Biochemist: Which surface of thymidylate kinase does this 71-residue minibinder cover? These are the sequences.

Target, from Eubacteriales: MQAKGKFIVLEGIDGSGKGTQIERLKVYLETVCGVKTILTREPSQGPLGTTIRQVLSGRINGVGDNCLALLFAADRLDHNNNLVIPALEQGNYVICDRYLWSSFAYQGMKNDESWIGEINQYAVKPDLTLFIKVSPETSLKRIAAGRFQTEIFENSETLRHVADNYQKLYKQWQKNGEPVVEINGEKEPELVQKDIIAAFQLYFPE

Starting binder: METKYYKLSEEEIKAIKAKAFEALLKHAFGNPRALEGLAFLMDDLEMDPDNVSDELLENIDAFVENVKRSR

Computed backbone of the complex, before any changes:
Amino acid sequence: MQAKGKFIVLEGIDGSGKGTQIERLKVYLETVCGVKTILTREPSQGPLGTTIRQVLSGRINGVGDNCLALLFAADRLDHNNNLVIPALEQGNYVICDRYLWSSFAYQGMKNDESWIGEINQYAVKPDLTLFIKVSPETSLKRIAAGRFQTEIFENSETLRHVADNYQKLYKQWQKNGEPVVEINGEKEPELVQKDIIAAFQLYFPE
Amino acid sequence: METKYYKLSEEEIKAIKAKAFEALLKHAFGNPRALEGLAFLMDDLEMDPDNVSDELLENIDAFVENVKRSR
């Protein structure tokens, strides 16, 4: 029986650099650690993830906040069963772009936090969650590419709310002893990568 | 019906993101559902810029049009 792989999740607001760091971590795991690594994301590429994307784009209308939270939870379980668990059982590492914290950070603005926890209680627990933290201001600067700077700074309340939700999740989960690490995403990509590798080595020393 | 895939340059990715963000800023800034939509659709672009599906591009186009209709 081969050893199970590790399930690693990256969380953070838009513009945090998660995509770049996910690719770099995969290369590190495969070339330095010698482990096969599968990249994935949520919403997944399954039928429920496809539906969620259509809701978020507005191609499907009329989906309430409770219903959207349930769709994400269902997609997560479907994704666990059809991709994550099989991959881990084959000895692959899995890196997932967004997972449970995104449900709390976004759906938690319009849904009860306890209920979000309840509908996700059977989701596979990550072996490590990497919170890539950037300020809302950095996020907006990276997204806007220098456009609308005055309006951006004046109208960032919702993004600040999401960022605050991630920060509260980090503090709460760290206090509970969960395997979570806050990474300063403000740095240059090479330095962010160095911090991620250090966090990985701390949790998986061999 | 066969899904088409595109390889997009960094400049093309930035342009698509800027267009979507501009629409959000002008028409729906502060709307939590719209912010979530932007975040998750842009993550899809960043995940695999060498294999961007026409379905993803259609979802981004729909996002832009739908936020313009919101007040």
């Amino acid at each position: 029986m081969q050893a199970k792989g590790k399930f690693i999740v990256l969380e953070g607001i838009d513009g945090s650099g998660k995509g770049t760091q996910i690719e770099r971590l995969k290369v590190y795991l495969e070339t330095v650690c010698g482990v096969k690594t599968i990249l994935t994301r949520e919403p997944s590429q399954g039928p429920l993830g496809t539906t969620i994307r259509q809701v978020l784009s507005g191609r499907i209308n009329g989906v309430g906040d409770n219903c959207l939270a349930l769709l994400f939870a269902a997609d997560r379980l479907d994704h666990n069963n059809n991709l994550v668990i099989p991959a881990l059982e084959q000895g692959n590492y899995v890196i997932c772009d967004r997972y449970l914290w995104s449900s709390f950070a976004y759906q938690g603005m319009k849904n009860d936090e306890s209920w979000i926890g309840e509908i996700n209680q059977y989701a596979v627990k990550p072996d490590l969650t990497l919170f890539i933290k950037v300020s809302p201001e950095t996020s907006l600067k990276r997204i806007a590419a220098g456009r609308f700077q005055t309006e951006i700074f004046e109208n960032s309340e919702t993004l600040r709310h999401v960022a605050d939700n991630y920060q509260k999740l980090y503090k709460q989960w760290q206090k509970n002893g969960e395997p979570v690490v806050e990474i300063n995403g403000e740095k240059e990509p090479e330095l962010v990568q160095k911090d991620i590798i250090a966090a990985f080595q701390l949790y998986f020393p061999e | 019906m066969e899904t088409k895939y595109y390889k997009l340059s960094e400049e093309e990715i930035k342009a698509i993101k800027a267009k979507a963000f501009e629409a959000l800023l002008k028409h729906a800034f502060g709307n939590p559902r719209a912010l979530e939509g932007l975040a998750f659709l842009m993550d899809d672009l960043e995940m695999d810029p060498d294999n961007v599906s026409d379905e993803l591009l259609e979802n981004i186009d729909a996002f832009v049009e739908n936020v313009k209709r919101s007040r």

Structural biologist: The binder's first helix lies against a largely hydrophobic patch around target Ile143, Phe148 and Ile152. Its second crosses target Phe72, Tyr106 and several arginines, and its third meets target Ser57 to Arg59. The structures and the changes in binding are all predictions, with nothing measured.

Biochemist: What does Met47Ile do in the binder's second helix?

Structural biologist: Met47 rests against target Leu39, Thr40 and Arg41. The candidate ranks far lower than the start. It has no reliable pose, so contacts cannot explain why, though a beta-branched side chain may fit poorly here.

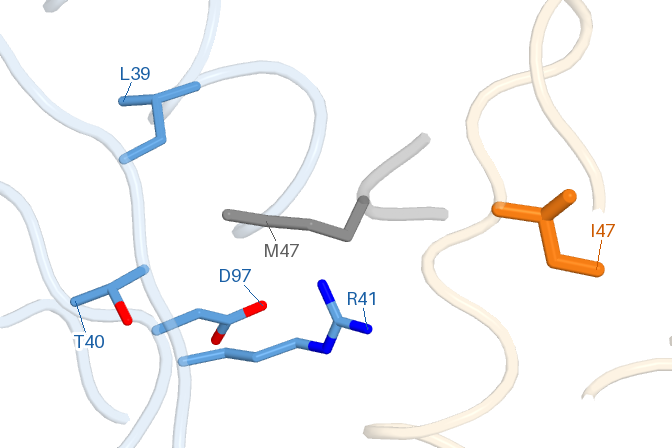
Met47Ile on the earlier pose, with the old side chain gray, the new one orange, and target Leu39, Thr40 and Arg41 blue. Throughout, dashed lines are the polar contacts of just the one model drawn; the text goes by what most predictions agree on, which may be fewer bonds.

Biochemist: And Leu35Phe, in the same helix?

Structural biologist: Leu35 contacts target Thr158 and Leu159. Predicted binding is about unchanged, so the start remains the running best. The ring keeps those partners, and binder Ala39 gains target Tyr106, but binder Gly30 and Pro32 lose target Thr158. The changes may cancel.

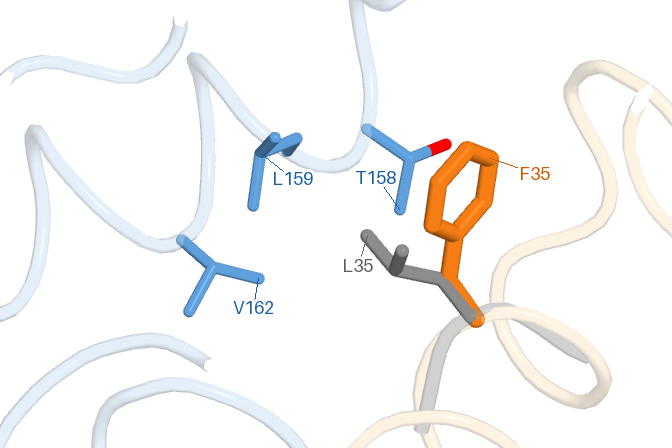
Leu35Phe beside target Thr158, Leu159 and Val162.

Biochemist: What about its neighbour, with Glu36Phe?

Structural biologist: Glu36 lies against target Leu56 and Tyr106 and hydrogen-bonds to Gln107. This candidate ranks about level with the start and is not kept. The ring touches target Phe72, Tyr106 and Gln107, perhaps offsetting the missing hydrogen bond and some packing lost elsewhere.

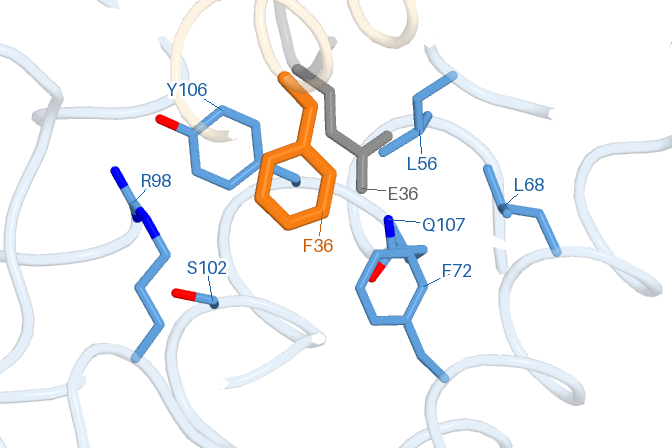
Glu36Phe among target Leu56, Phe72, Tyr106 and Gln107.

Biochemist: How does Glu22Leu fare in the first helix?

Structural biologist: Glu22 forms a salt bridge with target Arg147 and leans on Phe148. The candidate is expected to be a far weaker binder. No dependable pose emerges, but leucine cannot pair with arginine's charge, which may contribute.

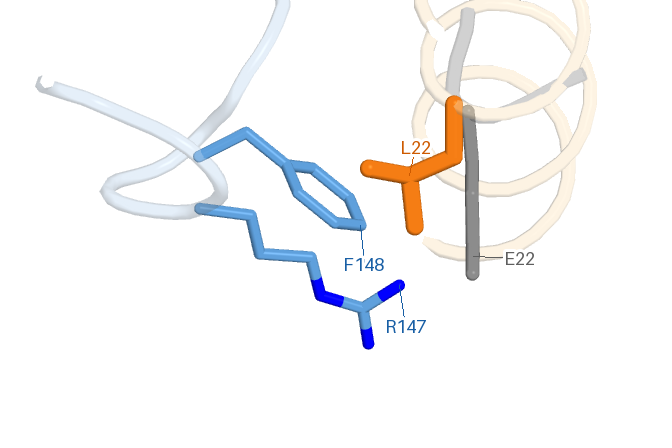
Glu22Leu on the earlier pose, with target Arg147 and Phe148.

Biochemist: What happens with Pro32Leu?

Structural biologist: Pro32 sits at the beginning of the second helix, against target Thr158. The mutant is far inferior by the score, and its placement is uncertain. Proline often suits a helix's first turn, so leucine may loosen the backbone or simply be too bulky.

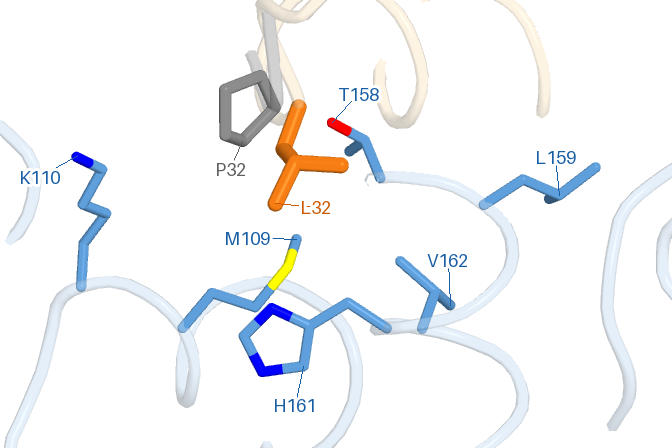
Pro32Leu on the earlier pose, near target Met109, Lys110 and Thr158.

Biochemist: And Leu38Tyr, further along that helix?

Structural biologist: Leu38 only grazes target Asp14. This candidate is predicted to bind far more tightly and becomes the running best. Tyrosine reaches target Ile143, while binder Phe29 gains target Leu140 and binder Asn59 gains target Arg53. The longer aromatic side chain probably extends coverage of the hydrophobic patch.

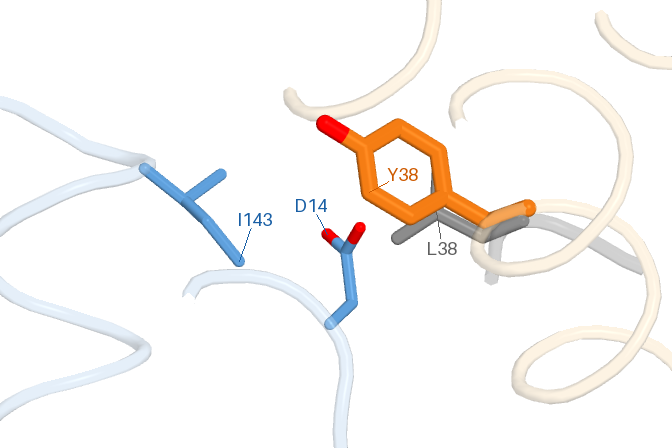
Leu38Tyr with target Asp14 and Ile143.

Biochemist: With Tyr38 carried forward, what does Asn66Ser do?

Structural biologist: Asn66, in the third helix, hydrogen-bonds to the backbone of target Ser57 and Gly58. The score hardly moves, and the mutation is not kept. The shorter serine only brushes those residues, suggesting that these bonds add little.

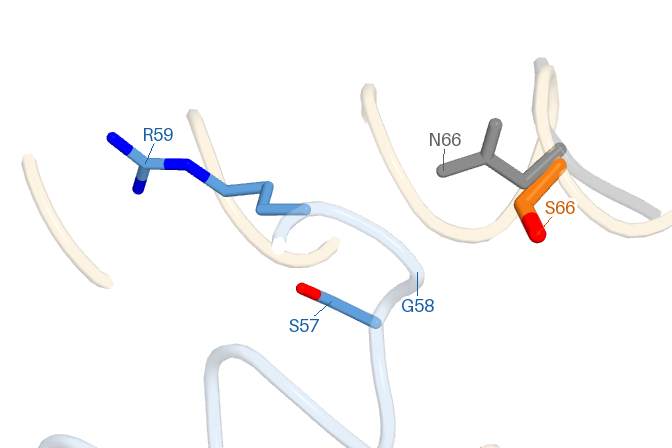
Asn66Ser beside target Ser57, Gly58 and Arg59.

Biochemist: What does Glu36Phe do on this background?

Structural biologist: Here Glu36 touches target Leu56, Phe72 and Tyr106 and still bonds to Gln107. The candidate is a poorer predicted binder than the running best. The ring holds only target Tyr106, and binder Asn59 loses target Arg53. This time phenylalanine seems to offer no packing in return for the hydrogen bond.

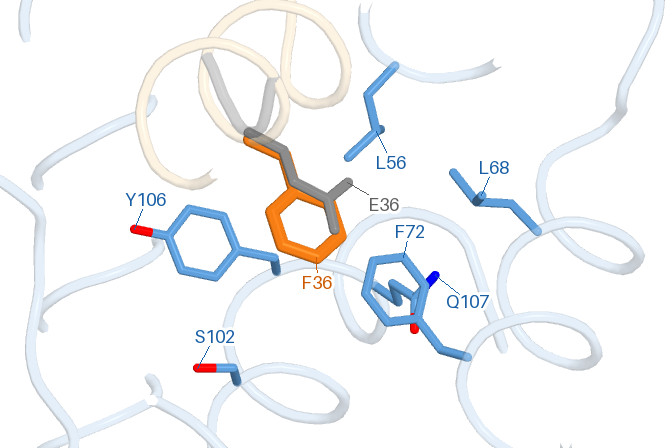
Glu36Phe with target Leu56, Phe72, Tyr106 and Gln107.

Biochemist: How about Leu41Lys?

Structural biologist: Leu41, in the second helix, contacts target Ser57. The mutant is predicted to bind far more weakly. With no trustworthy pose, the reason is a guess: a charge may be costly so near hydrophobic target residues such as Leu56.

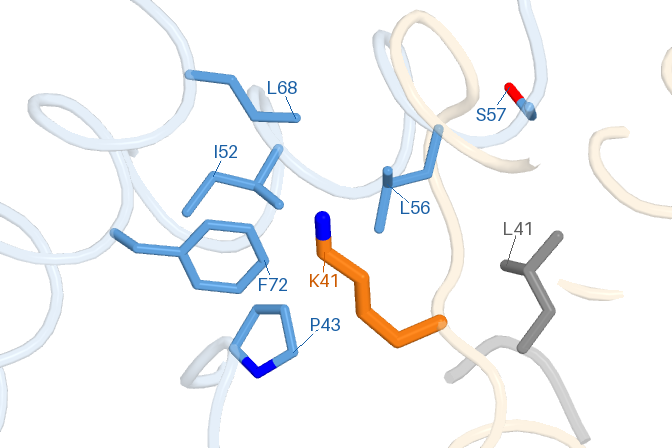
Leu41Lys on the earlier pose, near target Ile52, Leu56 and Ser57.

Biochemist: Back at binder position 36, what about Glu36Tyr?

Structural biologist: It replaces the same glutamate, bonded to target Gln107 and nestled against Leu56, Phe72 and Tyr106. The candidate ranks lower. Tyrosine touches all of them but lacks the hydrogen bond, and binder Leu41 and Asn59 lose target Ser57 and Arg53, respectively. Aromatic bulk here appears at best to break even with glutamate.

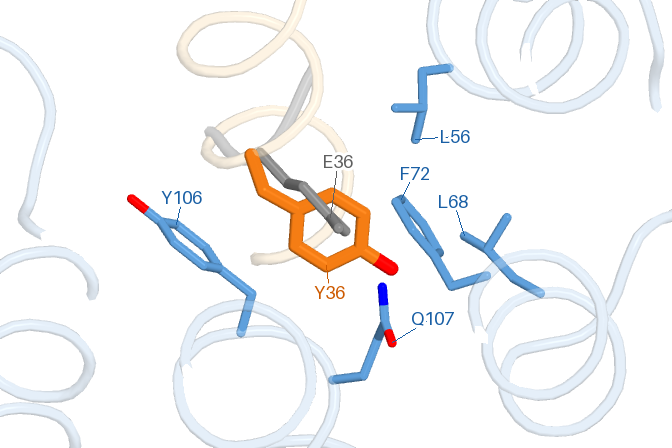
Glu36Tyr among target Leu56, Phe72, Tyr106 and Gln107.

Biochemist: What comes of Glu55Gln in the third helix?

Structural biologist: Glu55 makes only glancing contact with target Thr50, Gln54 and Arg59. Expected binding is much the same, so the running best stands. Glutamine finds no steady partner, consistent with a position that contributes little in this design.

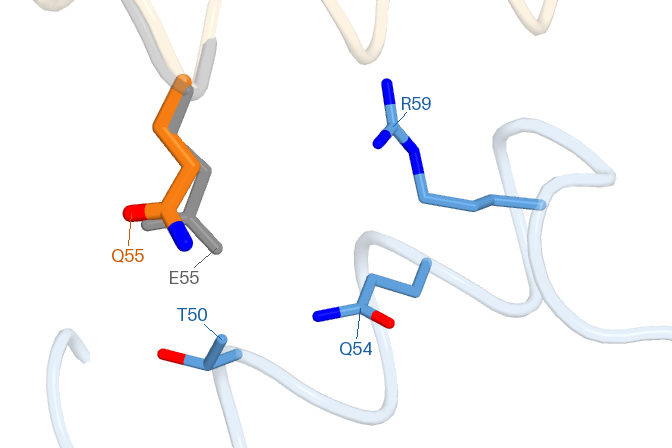
Glu55Gln near target Thr50, Gln54 and Arg59.

Biochemist: And Asp44Met in the second helix?

Structural biologist: Asp44 forms salt bridges with target Arg41 and Arg53. This is a far poorer predicted binder. The pose shifts, methionine merely skims target Phe148, and binder Phe21 and Phe29 lose some contacts. The carboxylate probably helps hold the binder in register.

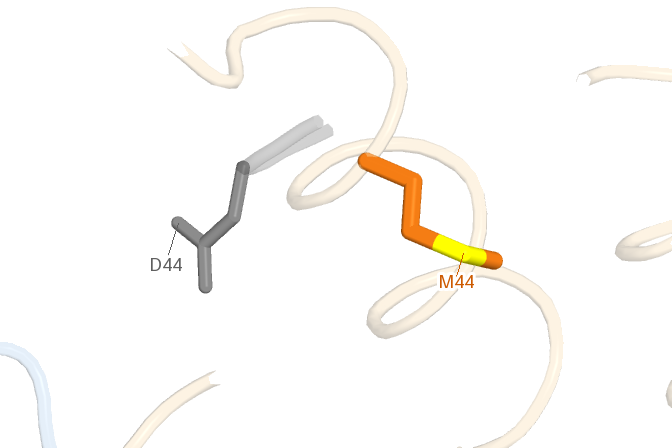
Asp44Met with the old binder laid onto the new pose, and no target residue near enough to draw.

Biochemist: What do Phe29His and Gly37Ile do together?

Structural biologist: Phe29, in the loop after the first helix, contacts target Leu140, Asn155 and Ser156, while Gly37, in the second helix, scarcely meets target Leu56. The pair ranks far lower. Histidine only grazes target Asn155. Isoleucine settles against target Leu56, but binder Glu36 loses target Leu56 and Phe72, and binder Leu41 loses target Ser57. Lost loop packing or crowding could be responsible, and neither mutation is seen alone.

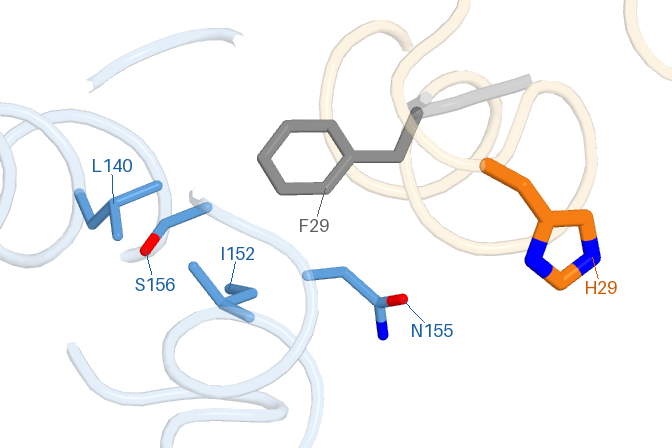
Phe29His with target Leu140, Ile152, Asn155 and Ser156.

Biochemist: How does Leu25Val fare in the first helix?

Structural biologist: Leu25 lies against target Phe148, Glu151 and Ile152. The candidate is superior by the score and becomes the running best. Valine keeps target Phe148, which binder Phe21 and Lys26 now also reach, and target Ile152 passes from binder Phe21 to Phe29. The smaller side chain may let its neighbours close around the target's ring.

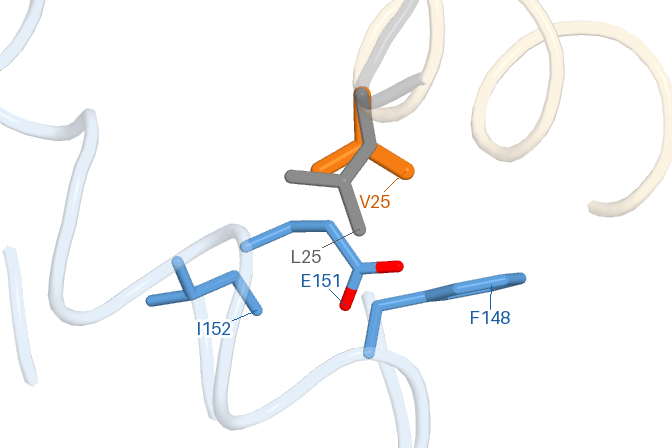
Leu25Val beside target Phe148, Glu151 and Ile152.

Biochemist: With Val25 and Tyr38 in place, what about Phe40Ile plus Met47Ala?

Structural biologist: Both are in the second helix. Phe40 touches target Pro43, Leu56, Phe72, Arg98 and Tyr106, and Met47 now touches just target Arg41. The candidate is expected to be a stronger binder, and both mutations are kept. Isoleucine retains target Pro43 and Phe72, while alanine hardly reaches target Arg41. Binder Arg33 gains target Leu56 as binder Glu36 loses it, binder Glu58 gains target Arg59, and binder Asp43 loses its salt bridge to target Lys18.

These contacts do not clearly explain the gain, and neither mutation can be credited alone. Since alanine is tolerated here, the trouble with Met47Ile may lie in isoleucine's shape more than in losing methionine.

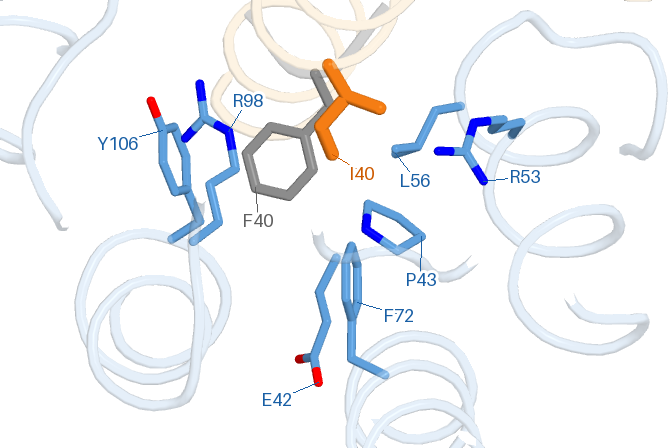
Phe40Ile among target Pro43, Leu56, Phe72, Arg98 and Tyr106.

Biochemist: Which design is best overall?

Structural biologist: That one, carrying Leu25Val, Leu38Tyr, Phe40Ile and Met47Ala. It ranks far higher than the start, and its interface is confidently predicted.

Final binder: METKYYKLSEEEIKAIKAKAFEALVKHAFGNPRALEGYAILMDDLEADPDNVSDELLENIDAFVENVKRSR

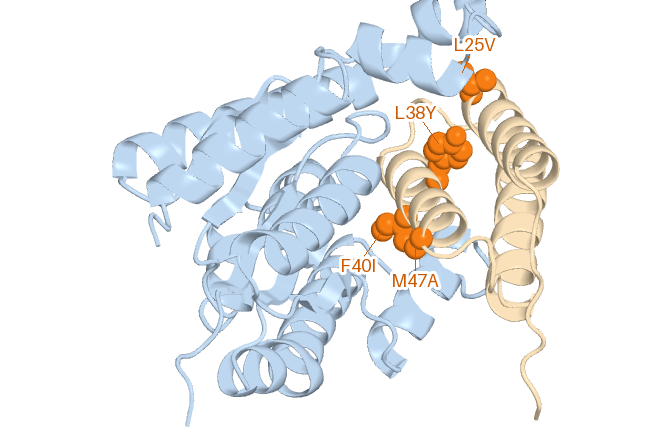
The final complex, with the target pale blue, the binder pale orange and side chains that differ from the start as orange spheres.

Biochemist: So what does this target want from a binder?

Structural biologist: The predictions favor hydrophobic cover for target Leu140, Ile143, Phe148 and Ile152, supplied by aromatic binder residues Phe21, Phe29 and Tyr38 and a compact Val25. Along the binder's second helix, they favor Pro32 against target Thr158, Glu36 hydrogen-bonded to target Gln107, and acidic Asp44 paired with target Arg41 and Arg53. The smaller binder residues Ile40 and Ala47 are favored as a pair. The third helix covers target Ser57 to Arg59 and tolerates the polar swaps at its positions 55 and 66.

In the binder, they argue against leucine at 32, aromatics at 36, lysine at 41, methionine at 44, isoleucine at 47, and His29 combined with Ile37. They also strongly prefer glutamate to leucine at binder position 22, although its salt bridge is absent from the final model, so that reason stays uncertain.